Q: How can a small helical binder cover a site where exposed hydrophobic side chains lie among charges of both signs? The target is a DUF3368 domain-containing protein, and the minibinder has 75 residues.

Target: MGKIETAISNSGPLIHLSQIESFGLLGIIKNIYITKEVFDEVCSFSLPGSKEVKKSSNIKVKDLNYKAKDLSRLISDKYSLDLGEATSISLAKQEKINLFLTDDLSAKVVAKEFGLQVHGSIGIILRAFRVGVLKKQDVIRSVQNLHKKSSMFITADLISYVIKQIEKA

Starting binder: QLSFQEMIYYVDKYASPEDKEKLQKKMGGMSLFDFYKKIGVGDDDDDDSPYSNKELLQMMEDLRPELKKIIKKLQ

In silico complex, binder last:
């Protein structure tokens, strides 16, 4: 059960895991690359996660080259993704990084079309369980807190479904 | 503007039953919850899915303008 080597992250997981006091779960990933657009979104508005992003040694801002900037514009136009999402997918292709973290449903489906493996905040919590960082009870509490304490747009029905799947495991 | 999941969230919570029924009919009987569950929580390696990722993309693009119309009514 080793660390995941590198992932690209959108703003959602950074914000939502901070809101539930679980930003540290991102430590199961050795390196996290973010775009300047994602950094600015979280840090220029002092959103939840801003302090953690600035202080975390495993989070690095990476620049897009000219090709990746062009790709991000095509992605944004074609799939109606915001700039943070489009630049993040383009950065993944530029760096040849396979793992993408997002809580945005459109970005998830689009990123899979670009061959990326995609996980959200729930996926990080579940991975933390699989690698032994969290016990089952802590996982259930964390998923409940995503609904109760975070700005993540998720229905109560979906949270209940996820908890039922965790309880069966 | 609003993300896709924000539109689903607000439509699920606030749209009329009539508007929700119209969306479900356009989705071949699939509810917003089933679609949200399929995209949002589904296993990355779910080979039993009846839909390819390209089909999910197309469904999402077809839904987007309908969700926007409903959101506009709610404003």
């Amino acid at each position: 059960m080793g660390k995941i080597e590198t992932a690209i992250s959108n703003s959602g997981p950074l914000i939502h895991l901070s809101q539930i006091e679980s930003f540290g779960l991102l430590g199961i990933i050795k390196n996290i690359y973010i775009t300047k657009e994602v950094f600015d979104e979280v840090c220029s508005f002092s959103l939840p996660g801003s302090k953690e992003v600035k202080k975390s040694s495993n989070i690095k801002v990476k620049d897009l080259n000219y090709k990746a900037k062009d790709l991000s514009r095509l992605i944004s136009d074609k799939y109606s993704l915001d700039l943070g999402e489009a630049t993040s997918i383009s950065l993944a292709k530029q760096e040849k990084i396979n793992l993408f973290l997002t809580d945005d449903l459109s970005a998830k489906v689009v990123a899979k079309e670009f061959g990326l493996q995609v996980h959200g905040s729930i996926g990080i919590i579940l991975r933390a369980f699989r690698v032994g960082v969290l016990k089952k009870q802590d996982v259930i509490r964390s998923v409940q807190n995503l609904h109760k304490k975070s700005s993540m747009f998720i229905t109560a029905d979906l949270i209940s479904y996820v908890i039922k799947q965790i309880e069966k495991a | 503007q609003l993300s896709f999941q924000e539109m689903i969230y607000y439509v699920d919570k606030y749209a009329s039953p009539e508007d929700k029924e119209k969306l479900q009919k356009k989705m071949g009987g699939m509810s917003l919850f089933d679609f949200y569950k399929k995209i949002g929580v589904g296993d990355d390696d779910d080979d039993d899915s009846p839909y390819s990722n390209k089909e999910l993309l197309q469904m999402m693009e077809d839904l987007r303008p309908e969700l926007k119309k409903i959101i506009k009514k709610l404003q």

A: It has to bury the greasy surface while leaving polar groups with partners or water. All structures and binding effects here come from computation rather than experiment. Initially, binder helix 1 meets target L105 and F153, helix 3 covers L105 and L158, and helix 4 lies along Y79, V109 and E113.

Q: What does R64→Y do to the binder?

A: It is predicted to weaken binding greatly. R64, in helix 4, rests against target S80. A rigid ring may suit that spot less than flexible arginine, but the variant has no reliable pose to inspect.

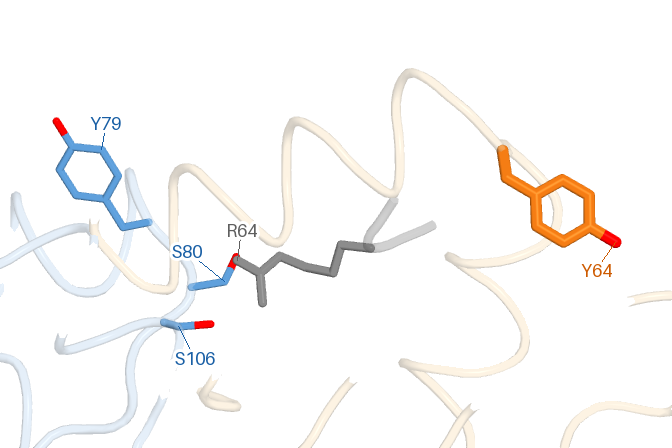
R64→Y overlaid on the earlier pose near target Y79, S80 and S106, with the old side chain gray, the new orange and target residues blue. Throughout, dashed lines are the polar contacts of just the one model drawn; the text counts only contacts that most of the models share.

Q: And K54→R with M60→Q?

A: Computed binding goes down sharply. In helix 4, K54 forms a salt bridge with target E113, and M60 touches target S106. The variant cannot be placed confidently, and neither substitution can be blamed alone.

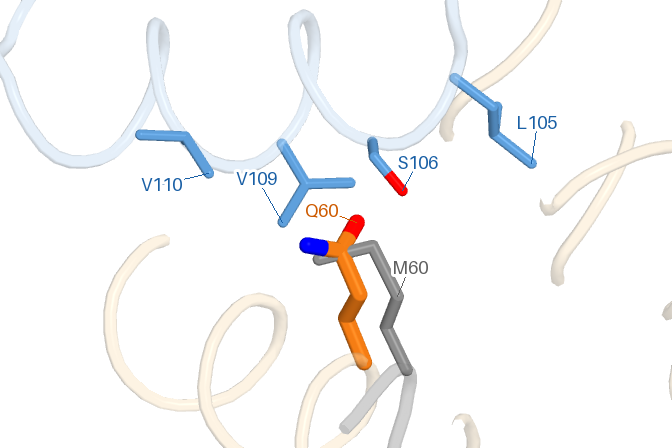
M60→Q beside target L105, S106, V109 and V110.

Q: What about Q5→N?

A: Predicted affinity is higher, and this becomes the working design. In helix 1, both amides hydrogen-bond to the backbone of target D103 and L105 and lean on L105. The shorter one may draw the helix closer, since binder F4 now reaches target L105 and binder D12 reaches target T155.

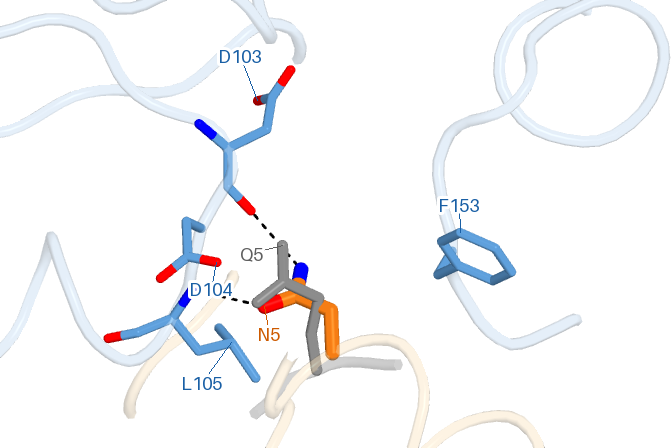
Q5→N with target D103, D104, L105 and F153.

Q: How do Y9→L and G40→D fare together?

A: They are expected to hurt. L9 keeps the tyrosine's contacts with target F153 and I154 and adds T155. D40, in helix 3, gains contact with target L105 and a salt bridge to K108. However, binder D12 loses target T155, and binder V41 loses target V162. Which substitution costs more is unresolved.

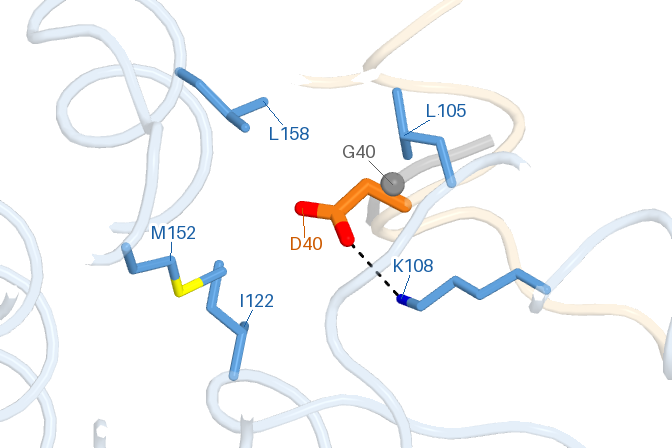
G40→D among target L105, K108, I122 and L158.

Q: Does L56→M matter?

A: Computed binding is essentially unchanged, so L56 stays. Either side chain only grazes target V109 from helix 4, which may explain the indifference.

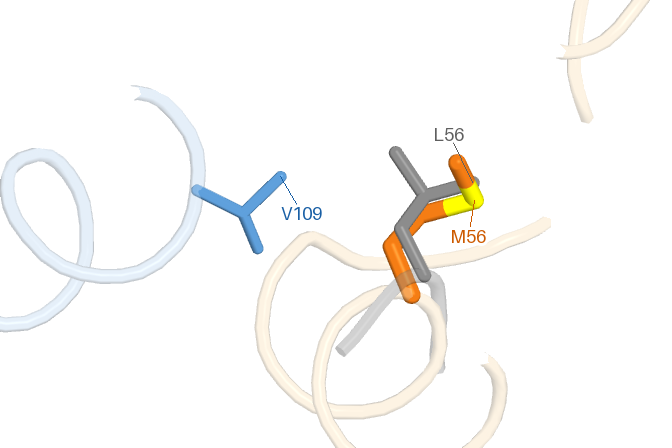
L56→M next to target V109.

Q: What happens with D44→N plus R64→D?

A: Predicted affinity is far lower, with no dependable pose. In the working design, loop residue D44 touches target Q117 and hydrogen-bonds to the V118 backbone, while binder R64 just brushes target Y79 and S106. One charge is removed and another reversed, and their effects cannot be separated.

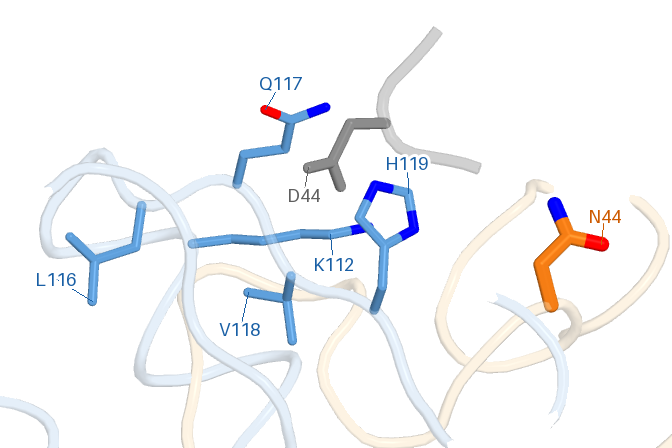
D44→N overlaid on the earlier pose near target K112, Q117, V118 and H119.

Q: And N5→W?

A: It is far inferior by the score. Tryptophan probably cannot reproduce the small amide's hydrogen bonds to the target backbone at D103 and L105, and may crowd that spot, though its placement is uncertain.

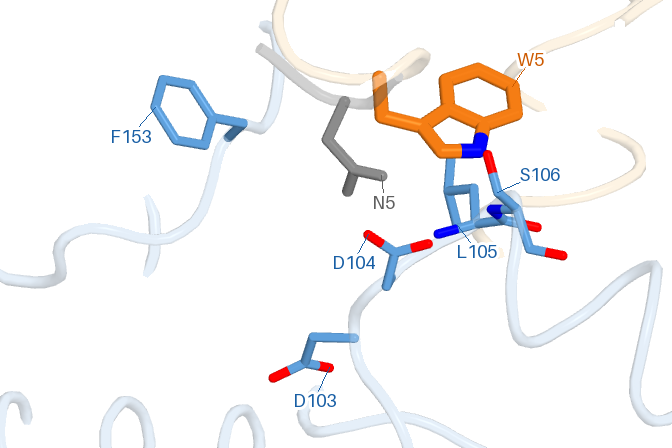
N5→W with target D103, L105, S106 and F153.

Q: What does L57→I change?

A: Predicted affinity stays about level, and L57 is retained. Isoleucine keeps the helix 4 contacts with target Y79, V109 and E113 and adds V110, so an extra contact need not bring a gain.

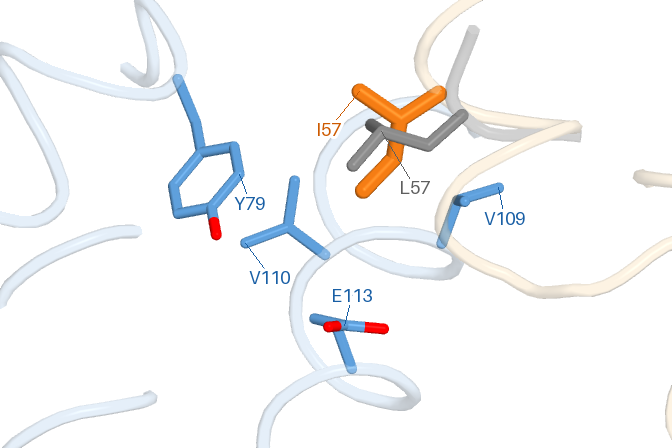
L57→I against target Y79, V109, V110 and E113.

Q: How about D44→S with E61→V?

A: The pair is expected to hurt badly, and no convincing pose emerges. E61, in helix 4, hardly reaches target Y79, whereas D44 engages target Q117 and V118. Both variants replacing D44 suffer, suggesting it matters, but each carries a second substitution.

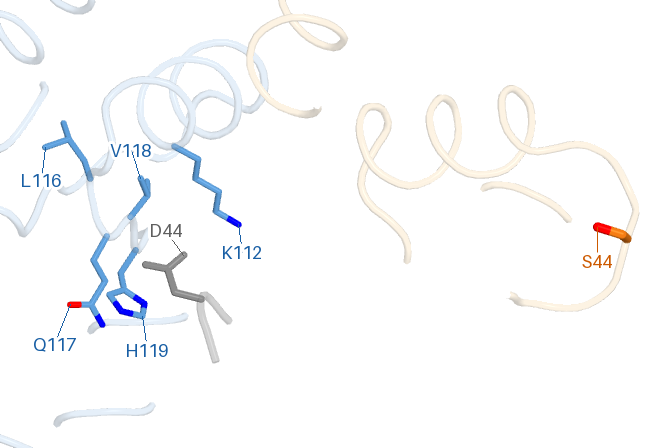
D44→S overlaid on the earlier pose near target K112, Q117, V118 and H119.

Q: And E6→L?

A: Computed binding goes down. Leucine lies against target F153 from helix 1, just as glutamate does. The distant salt bridge between binder K54 and target E113 disappears, but it also does with the neutral L56→M, so the contacts leave this unexplained.

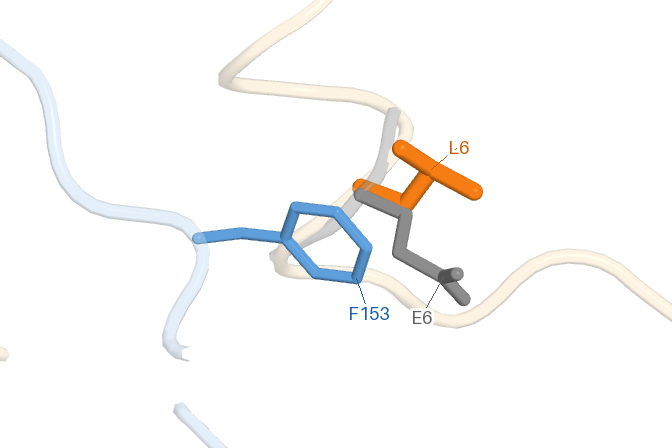
E6→L beside target F153.

Q: What comes of Y36→L with E61→G?

A: They are predicted to weaken binding considerably. Y36, in helix 3, spans target L105, I154, T155 and L158 and hydrogen-bonds to the F153 backbone. Leucine touches only F153. That loss is a plausible cause, although G61, now without steady target contact, could also loosen helix 4.

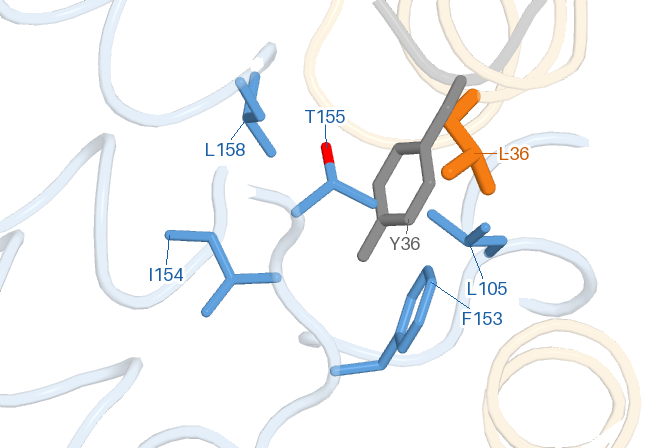
Y36→L among target L105, F153, I154, T155 and L158.

Q: And E6→Q together with L57→Y?

A: The variant is comparable by the score and is not carried forward. Q6 still meets target F153, while Y57 keeps target Y79 and V109 and trades E113 for V110. Both substitutions seem tolerated, unless their effects cancel.

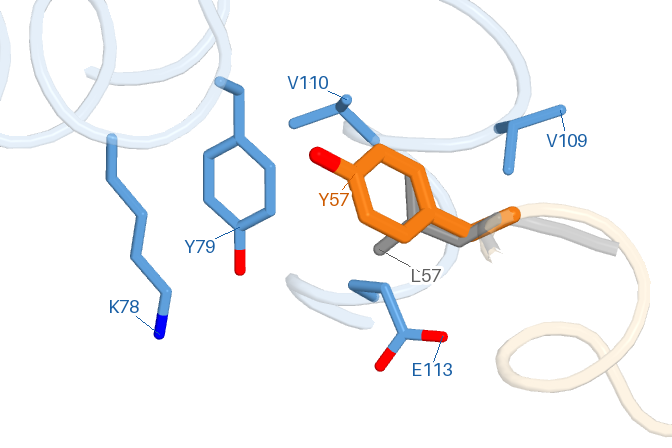
L57→Y near target Y79, V109, V110 and E113.

Q: What if E6→L comes with V41→T?

A: Predicted affinity is much lower, and the pose is unreliable. V41, in helix 3, sits against target L158 and V162, where a hydroxyl would plausibly be unwelcome. E6→L alone costs less, suggesting that threonine adds to the damage.

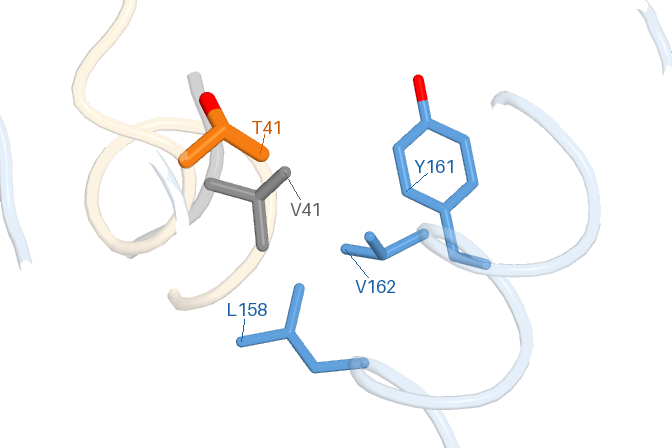
V41→T with target L158, Y161 and V162.

Q: What does G40→E do?

A: It is predicted to strengthen binding greatly, and joins N5 in the working design. Glycine offers only a backbone hydrogen bond to target K108. Glutamate keeps it, adds a salt bridge to K108 and lies across target L105 and L158, despite the nearby negative charge of D103. Binder Y36 shifts its hydrogen bond to the target T155 backbone, and binder V41 gains target I122 and Y161. Aspartate also bridges to K108, so glutamate's longer reach may matter, though the accompanying Y9→L clouds that comparison.

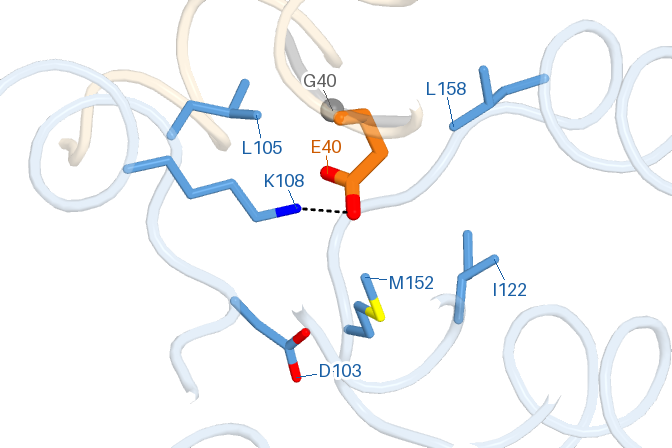
G40→E among target D103, L105, K108 and L158.

Q: And F4→L with V41→L?

A: Computed binding goes up, and both are kept. L4 touches target L105 as phenylalanine does. L41 retains target I122 and Y161 and adds L158 and V162, perhaps filling that hydrophobic patch better. In the binder loop, D43 gains a salt bridge to target K112 and D44 a hydrogen bond to target H119. Neither substitution can take sole credit.

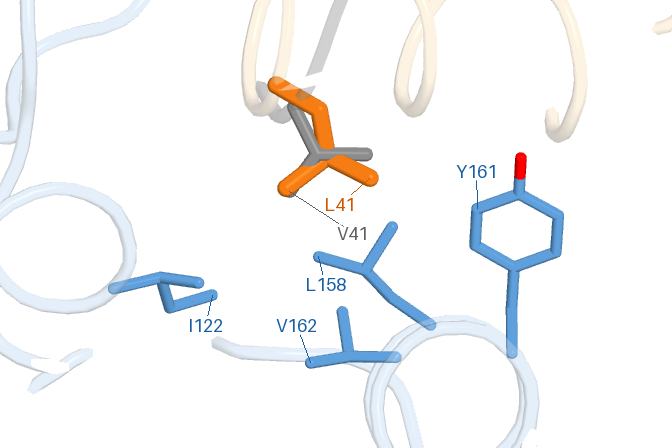
V41→L against target I122, L158, Y161 and V162.

Q: Which design comes out best overall?

A: The one carrying F4→L, Q5→N, G40→E and V41→L. It is far superior to the start by the score, with a confidently modelled interface.

Its sequence: QLSLNEMIYYVDKYASPEDKEKLQKKMGGMSLFDFYKKIELGDDDDDDSPYSNKELLQMMEDLRPELKKIIKKLQ

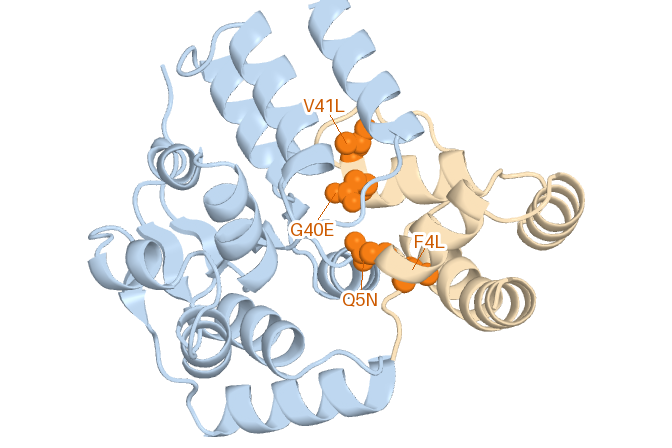
The whole final complex, with the target pale blue, the binder pale orange and side chains that differ from the start as orange spheres.

Q: So what does this target want from a binder?

A: The predictions favor hydrophobic coverage bordered by well-placed polar groups. The clearest preferences are a small amide at binder position 5, for the target backbone at D103 and L105, and glutamate at 40, pairing with target K108 while covering L105 and L158.

Paired substitutions suggest, less firmly, tyrosine at 36 for packing and a backbone hydrogen bond, leucine at 41 for the patch around target I122 and V162, and aspartate at 44, which ends up engaging target H119 and R130. Binder positions 56 and 57 tolerate the other hydrophobic residues tried.

The predictions argue against bulk at 5, leucine at 6, tyrosine at 64 and probably a polar residue at 41, and against combining K54→R with M60→Q. As R64 shows, a lightly engaged residue is not necessarily free to change.